The starting design was an antibody Fv modelled against coenzyme PQQ synthesis protein D from Rickettsiella, with both heavy- and light-chain loops resting on the target.

Target sequence: MIQENQFNLDAPIGLASGFRLQWEKSQARYVLLYPEGMITLNTTAAEILKLCDGYRSITTIISALHTQYKHGAILHLTEDTHHFLITALQKGWLTVF

Starting design: VH: QVQLVQSGAEVKKPGSSVKVSCKASGGFSRRTVISWVRQAPGQGLEWMGWIRAGADNTNYAQKFQGRVIITADESSNTAYMELNSLKSEDTAVYYCAKEEVKKDKDSNDYIPLGLGIWGQGTMVTVSS VL: DIVLTQTPLSLPVSLGDQASISCRSSQSLLDVDGNNNLHWYLQKPGQSPKLLIYKASNRASGVPDRFSGSGSGTDFTLKISRVEAEDLGVYFCSQSYGVQPYTFGAGTKLELK

Modelled complex:
């Protein structure tokens, strides 16, 4: 299993090559496209991935989400976002820069 | 002052490939992003893709997916754009351009400022 | 892809006129940090494009203060308070929103009447 300590978590995070975040009108949701297929995203995953622009670190992504979602609107936002980002890095959806 | 210097004009036949170089006089860093943008005669600007040179991370416009290959060689501070299966519609001036960034004083993050430095352009003519 | 629509496509002026160019985006370019990821470039005849305005309203280094950018979300405007001969050329808006592929507007040609 890939551990979080294999990634420089102070470095900016962005989509891996070949991955595209795309709005699908017919489904009214975001999808993550890659050469072999497509991943349907829930709202939270899409909002996190929108911030993975190659210029923001994990800390900055989490900070931006807290600003976007007022205090107490999403319980465990920090922990859940951190877990999502590590999982996405392990799956090769994201890379560090 | 950073400058981007591109390779010279090329005349190509349909079906062939072209590889344009773009050398950065100030060098590449891990955060250097080079975009390739083309402009057909009398037409507007068309983004083709970019590379994050230090991570060998690329993003291509859908129109060029499968035909374009963007690479970088950090040891020579040079980015390359290769376009395959050339057609007459690919006749254009090809530019490289570097994203300007500012380091955020309060974090380890960077703020992109747009494509601030452009190469001189490389004319590629595709004709029978 | 995010579509940028510029109007007008051609803008005839006399020197000294005020000029205004519009760029409309198919989706909001305002990010969670409050930045509008819309940029303006000028391409003078025979030259490479040059960055004029970044993030909707910020003048790039060396750009005269007669150039100003405004707007937010989907609607953006570039204004030139007094057009000079060196301002003639084609103006492009461009977006760098998030993880989306970059795109350009079709351009607005600023030319003498």
């Amino acid at each position: 299993m890939i551990q979080e300590n294999q990634f420089n978590l102070d470095a900016p995070i962005g989509l891996a090559s070949g991955f595209r975040l795309q709005w699908e009108k017919s489904q009214a949701r975001y999808v993550l496209l890659y050469p072999e297929g497509m991943i349907t995203l829930n709202t939270t995953a899409a909002e996190i991935l929108k911030l993975c622009d190659g210029y923001r670190s994990i800390t900055t992504i989490i900070s931006a989400l807290h600003t976007q979602y007022k205090h107490g609107a999403i319980l465990h936002l920090t922990e859940d976002t951190h877990h999502f980002l590590i999982t996405a890095l392990q799956k090769g959806w994201l890379t560090v820069f | 002052q950073v400058q981007l210097v591109q390779s010279g004009a090329e005349v190509k036949k349909p079906g062939s490939s072209v590889k344009v170089s773009c050398k950065a006089s100030g060098g590449f860093s891990r955060r250097t992003v080079i975009s390739w943008v083309r402009q057909a005669p009398g037409q507007g600007l068309e983004w083709m893709g970019w590379i994050r040179a230090g991570a060998d991370n690329t993003n291509y416009a859908q129109k060029f997916q499968g035909r374009v290959i963007i690479t970088a060689d950090e040891s020579s501070n040079t980015a390359y754009m290769e376009l395959n299966s050339l057609k007459s519609e690919d006749t254009a001036v090809y530019y490289c351009a570097k994203e300007e960034v500012k380091k955020d004083k309060d974090s380890n993050d960077y703020i992109p400022l747009g494509l601030g430095i452009w190469g001189q352009g490389t004319m590629v003519t595709v004709s029978s | 892809d995010i579509v940028l629509t510029q109007t007008p496509l051609s803008l005839p002026v006399s020197l000294g006129d005020q000029a205004s160019i519009s760029c409309r985006s198919s989706q909001s370019l305002l990010d969670v940090d409050g930045n509008n990821n819309l940029h303006w470039y000028l391409q003078k005849p025979g030259q490479s494009p040059k960055l004029l305005i970044y993030k909707a309203s910020n003048r790039a280094s060396g750009v005269p203060d007669r150039f100003s950018g405004s707007g937010s979300g989907t609607d953006f405007t570039l204004k030139i308070s007094r057009v000079e001969a060196e301002d003639l050329g084609v103006y492009f808006c461009s977006q760098s929103y998030g993880v989306q592929p970059y795109t350009f507007g079709a351009g607005t040609k600023l030319e003498l009447k």

All structures and changes in binding came from computation, not experiment. Numbering runs sequentially along each chain; binder residues are marked heavy or light, and unmarked residues are the target's.

Heavy CDR-H1 and CDR-H2 gathered around the target's terminal Phe97 and the loop at Ser17, while CDR-H3 lay along Tyr55 to Thr60. Light Asp31 and Asp33 formed salt bridges with Arg56, light Val32 leaned on the helix at Ala64 and Gln68, and light Val99 met Leu15, Leu21 and Asp53. Each candidate was compared with the parent sequence, the best design up to that point.

The first candidate, heavy N57A with light G98F, was predicted to bind more weakly. Heavy Asn57 had hydrogen-bonded to Ser17 and the Leu15 backbone; alanine could only lie against Ser17 and Phe97. Light Phe98 added packing on Lys50, which perhaps could not repay the lost bonds.

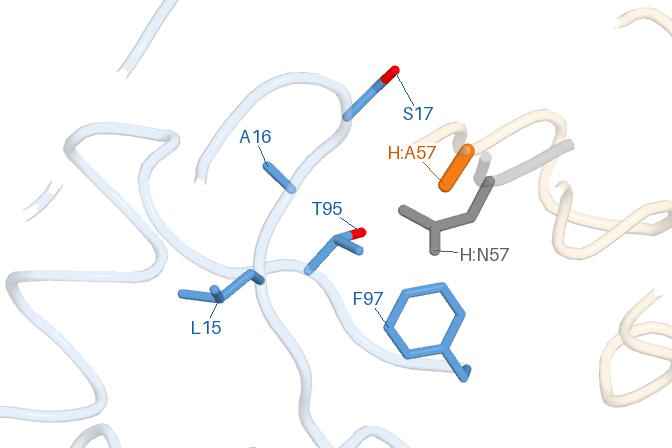
Heavy N57A near Leu15, Ser17 and Phe97, with the old side chain gray, the new one orange and target residues blue. Here and below, any dashes link polar atoms that lie close in one sampled model; the text follows the consensus of the predictions, so the two can differ.

Heavy N59W with light Y102V left predicted binding about the same. Tryptophan rested on Arg20, which asparagine had only grazed, while light position 102 stayed clear of the target. The added surface brought no evident gain.

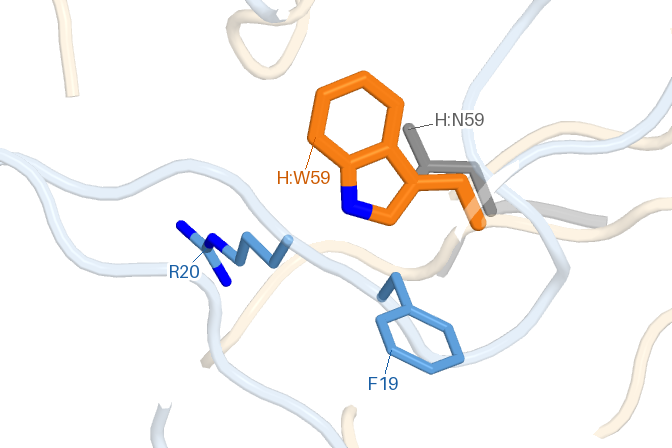
Heavy N59W beside Phe19 and Arg20.

With heavy R31W and E99Y, the candidate was predicted to bind far more weakly, and no reliable pose emerged. Heavy Arg31 had touched Pro12 and bonded to the Phe97 backbone, and heavy Glu99 to Tyr55. Bulky rings may have disrupted these polar contacts.

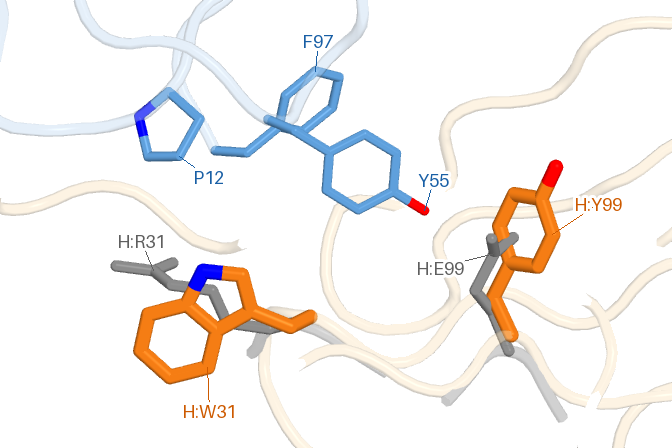
Heavy R31W and E99Y with Pro12, Tyr55 and Phe97.

Heavy R31F with R52Q was also predicted to bind much more weakly, leaving its placement uncertain. Heavy Arg52 had bonded to the Asp53 backbone and lain against Gly54 and Phe97. Glutamine is shorter and uncharged, and losing both arginines near the target's acidic C-terminus may have been costly.

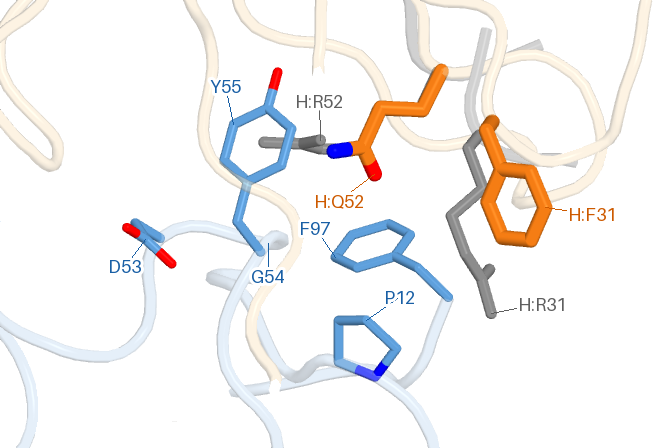
Heavy R52Q and R31F, laid onto the earlier pose, with Pro12, Asp53, Gly54 and Phe97.

Light G98P with V99G gave far weaker predicted binding and no dependable pose. Glycine removed the side chain that had covered Leu15 and Leu21, while proline may have constrained the loop where it brushed Lys50 and Asp53.

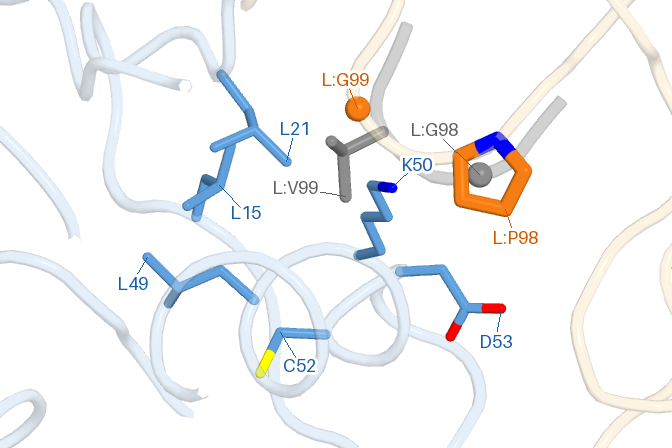
Light V99G and G98P near Leu15, Leu21, Lys50 and Asp53.

The candidate carrying heavy R52D and N108F was predicted to bind far more weakly and could not be placed reliably. Aspartate reversed the charge of heavy Arg52 beside Asp53, plausibly causing repulsion. Heavy Asn108 had only skimmed Asp10, and the phenylalanine's share of the loss was unknown.

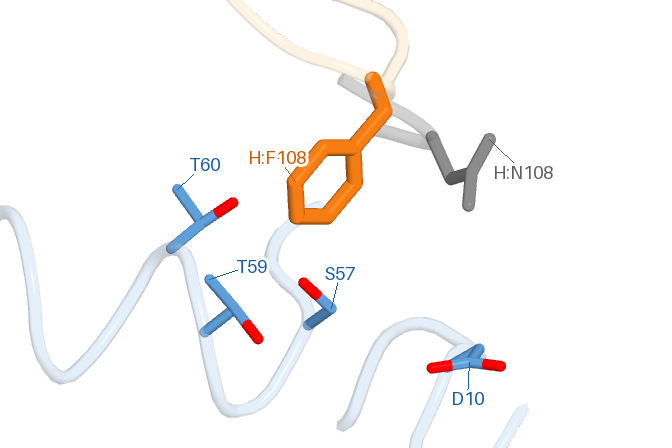
Heavy N108F, laid onto the earlier pose, near Asp10, Ser57 and Thr60.

Heavy D56S, E99R and P112T with light D33F weakened predicted binding sharply, again without a trustworthy pose. Heavy Asp56 had hardly met Ser17, but heavy Glu99 and Pro112 had both engaged Tyr55. Phenylalanine also could not replace the salt bridge from light Asp33 to Arg56, so several causes were possible.

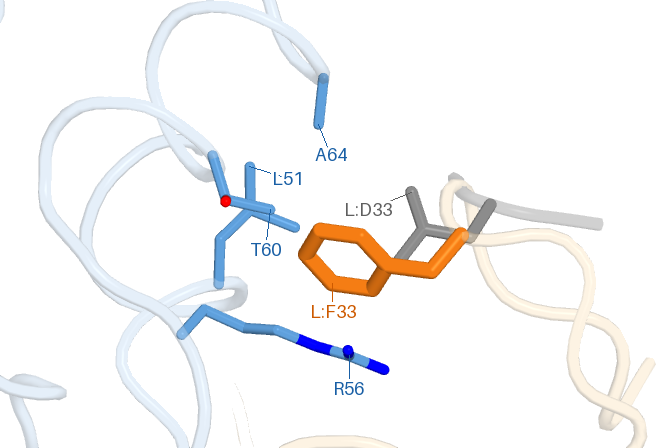
Light D33F near Leu51, Arg56, Thr60 and Ala64.

Light V32I with G98T was predicted to bind about as tightly as the parent sequence. Isoleucine kept Ala64 and Gln68 and reached Leu51, and threonine settled against Lys50. Heavy Arg31 lost Pro12, possibly offsetting these additions.

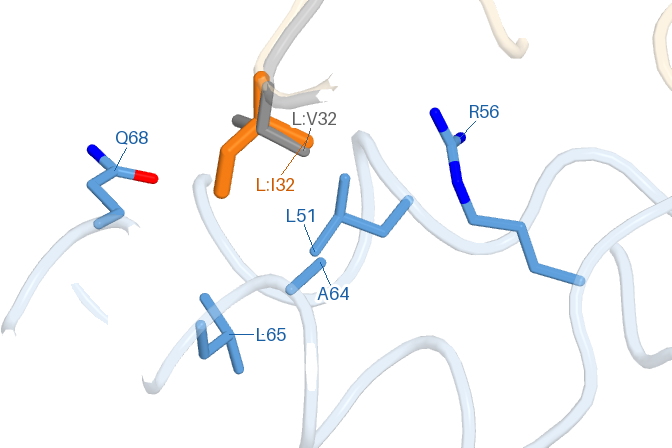
Light V32I beside Leu51, Ala64 and Gln68.

For heavy R30I, D56L, N57D and Y110N, the prediction was much weaker binding, with no settled pose. Isoleucine could not reproduce heavy Arg30's bond to the Phe97 backbone, and aspartate lacked the donor group that heavy Asn57 probably offered the Leu15 backbone. Heavy Tyr110 had paired with Tyr55 through its backbone, so that substitution was harder to interpret.

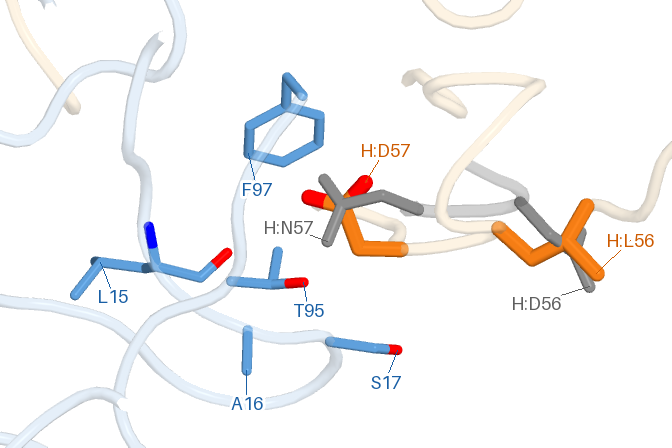
Heavy N57D and D56L near Leu15, Ser17 and Phe97.

Heavy S107T with light V32F, V99R and P101V was predicted to bind more weakly. Light Arg99 lay on Asp53 and Tyr55, abandoning Leu15 and Leu21, which suggested that a charged side chain suited that greasy patch poorly. Light Phe32 traded Ala64 for Leu51, while the other substituted positions remained marginal.

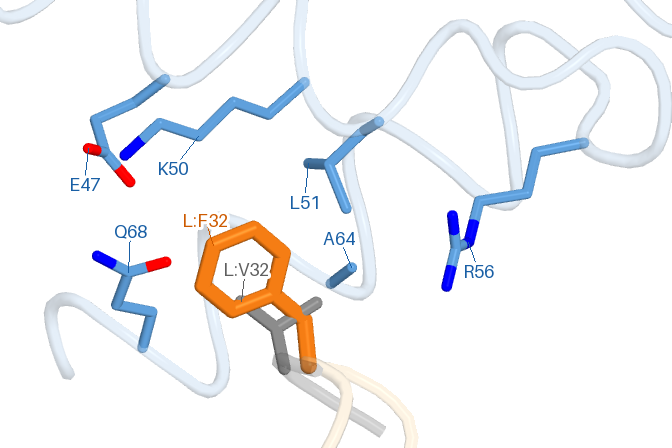
Light V32F near Leu51, Ala64 and Gln68.

Heavy Y110P with light N58D made little difference to predicted binding. Proline, which has no backbone NH, replaced the hydrogen bond to Tyr55 with packing, and heavy Asp109 lost some of its hold on Arg56, Ser57 and Thr60. Light position 58 stayed off the target. The backbone pairing thus seemed dispensable here.

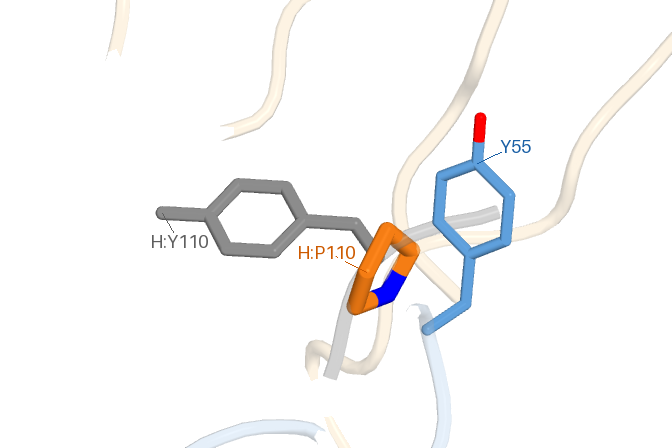
Heavy Y110P beside Tyr55.

The candidate with heavy D56G and light V99F was predicted to bind much like the parent sequence. Phenylalanine kept Leu15 and Leu21 and exchanged Asp53 for Lys50 and Cys52, so the patch apparently accepted a larger hydrophobic group. Heavy position 56 still only brushed Ser17.

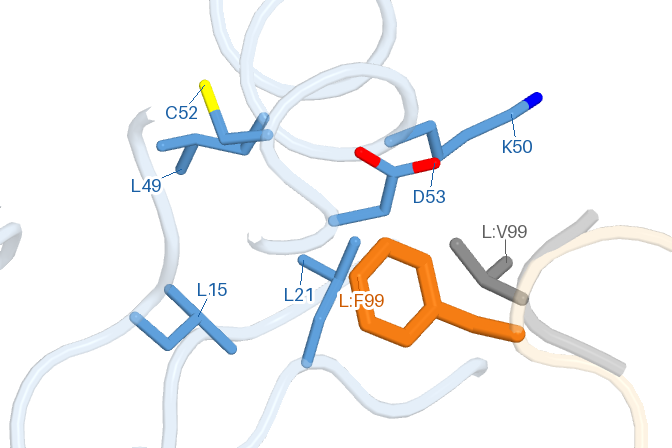
Light V99F near Leu15, Leu21, Lys50 and Cys52, with the old binder laid onto the new pose.

After heavy N59G and Y110F, predicted binding was essentially unchanged. Glycine gave up a faint contact with Arg20, and heavy Phe110 merely grazed Tyr55 without the backbone bond. Neither the asparagine side chain nor the tyrosine hydroxyl appeared important.

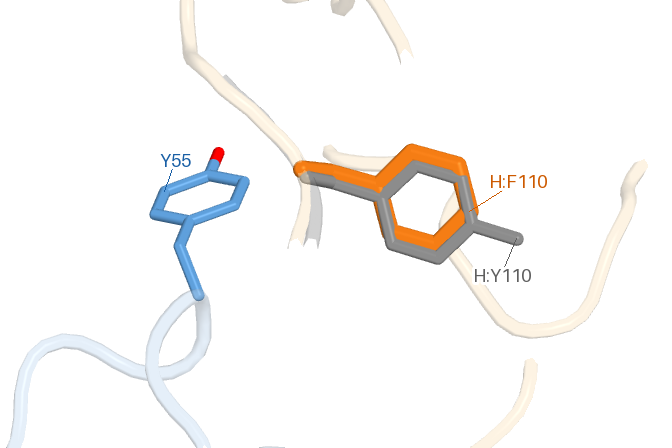
Heavy Y110F beside Tyr55.

Light S96R with G98S was predicted to bind more tightly, and this candidate became the parent sequence. Light Ser98 touched Lys50 and hydrogen-bonded to its backbone, where glycine had scarcely made contact. Light Arg96 newly reached the edge of Asp53 and Tyr55, bringing positive charge near an acid. Either could have helped, although light Asp31 lost its salt bridge to Arg56.

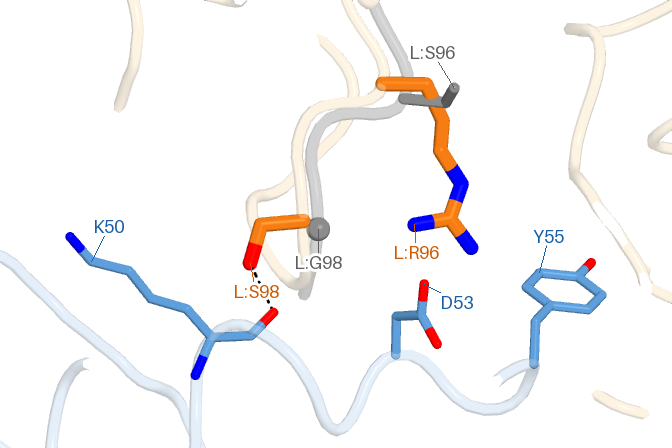
Light G98S and S96R with Lys50, Asp53 and Tyr55.

Heavy P112L with light V32I tightened predicted binding further, and both were carried forward. Leucine lay on Tyr55 as proline had, and isoleucine kept Ala64 and Gln68. Nearby, heavy Tyr110 gained packing on Pro12 and recovered its backbone bond with Tyr55. Since light V32I had appeared earlier without benefit, the leucine may have reseated CDR-H3, but it was never tested alone.

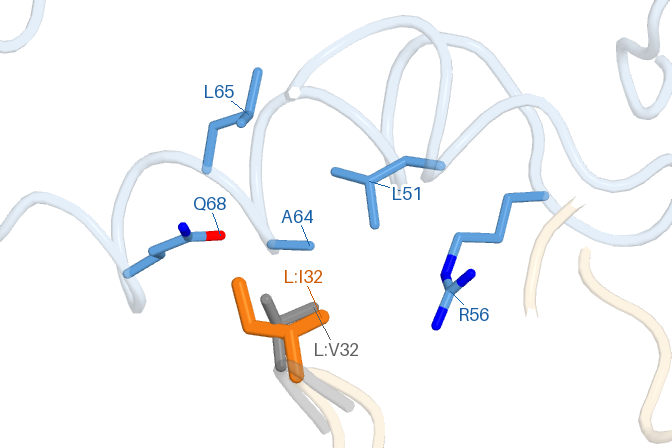
Light V32I near Leu51, Ala64 and Gln68.

Heavy Y110L with light V99G was predicted to bind far more weakly than this parent sequence. Light Gly99 made a backbone bond with Leu21 but surrendered valine's packing on Leu15, Leu21, Lys50 and Asp53. Heavy Leu110 touched Tyr55, losing Pro12 and the backbone pairing. The uncovered hydrophobic patch was a likely cause, since the earlier candidate with light V99G had also fared badly.

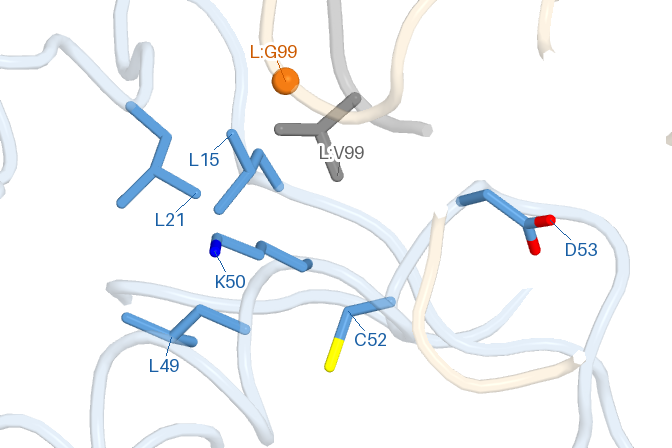
Light V99G near Leu15, Leu21, Lys50 and Asp53.

Heavy R31Q, A53P and Y110L with light N35Y was predicted to bind more tightly, and all were kept. With light Val99 in place, heavy Leu110 retained Pro12 and the backbone bond while adding packing on Tyr55, as did heavy Glu99. Closer enclosure of that ring may have helped. Heavy Gln31 dropped the bond to Phe97, and heavy Pro53 and light Tyr35 made no lasting target contact, so contacts could not explain any part they played.

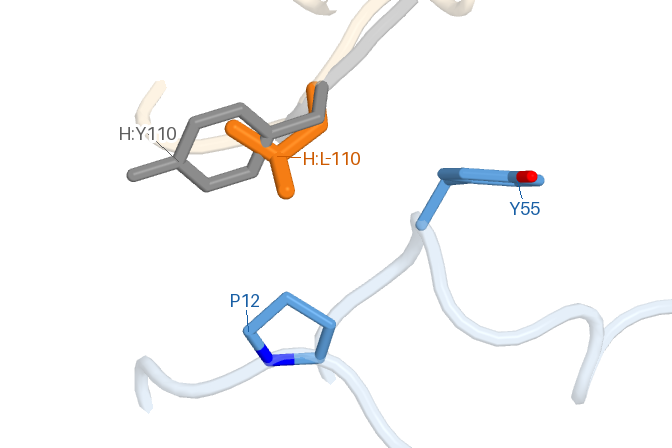
Heavy Y110L with Pro12 and Tyr55.

That candidate was the best overall, with a confidently modelled interface, and was predicted to bind far more tightly than the starting design. It carried heavy R31Q, A53P, Y110L and P112L, and light V32I, N35Y, S96R and G98S.

Final design: VH: QVQLVQSGAEVKKPGSSVKVSCKASGGFSRQTVISWVRQAPGQGLEWMGWIRPGADNTNYAQKFQGRVIITADESSNTAYMELNSLKSEDTAVYYCAKEEVKKDKDSNDLILLGLGIWGQGTMVTVSS VL: DIVLTQTPLSLPVSLGDQASISCRSSQSLLDIDGYNNLHWYLQKPGQSPKLLIYKASNRASGVPDRFSGSGSGTDFTLKISRVEAEDLGVYFCSQRYSVQPYTFGAGTKLELK

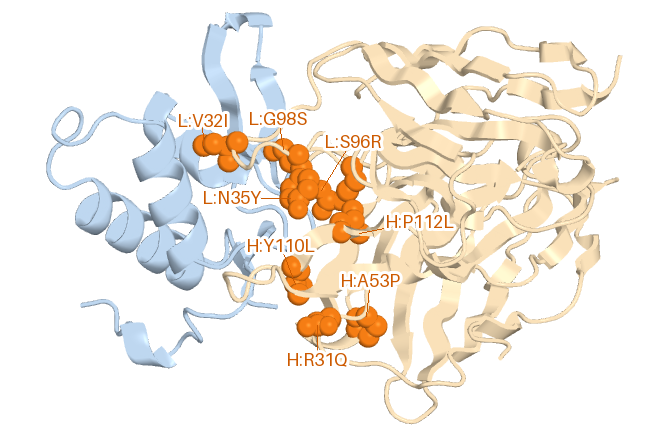
The whole final complex, with the target pale blue, the binder pale orange and side chains that differ from the start as orange spheres.

Because substitutions always came in groups, the lessons remained inferences. The predictions favored hydrophobic cover for Leu15 and Leu21, from valine or phenylalanine at light 99, and leucines at heavy 110 and 112 joining heavy Glu99 around Tyr55. Heavy Arg30, Arg52 and Ala55 lay against Phe97, and light Ile32 supplied aliphatic packing on the helix.

Among polar contacts, the predictions favored heavy Asn57 and Thr58 bonding to Leu15 and Ser17, heavy Asp109 bonding to Thr60, and acids at light 31 and 33 facing Arg56, although light Asp31 also sat near the like-charged Asp53. Light Arg96 and Ser98 provided donors for the backbone at Asp53 and Lys50. The combinations to avoid were those with glycine or arginine at light 99, aromatic rings at heavy 31, or replacements for heavy Arg52, Asn57 or Glu99, all of which accompanied weaker predicted binding.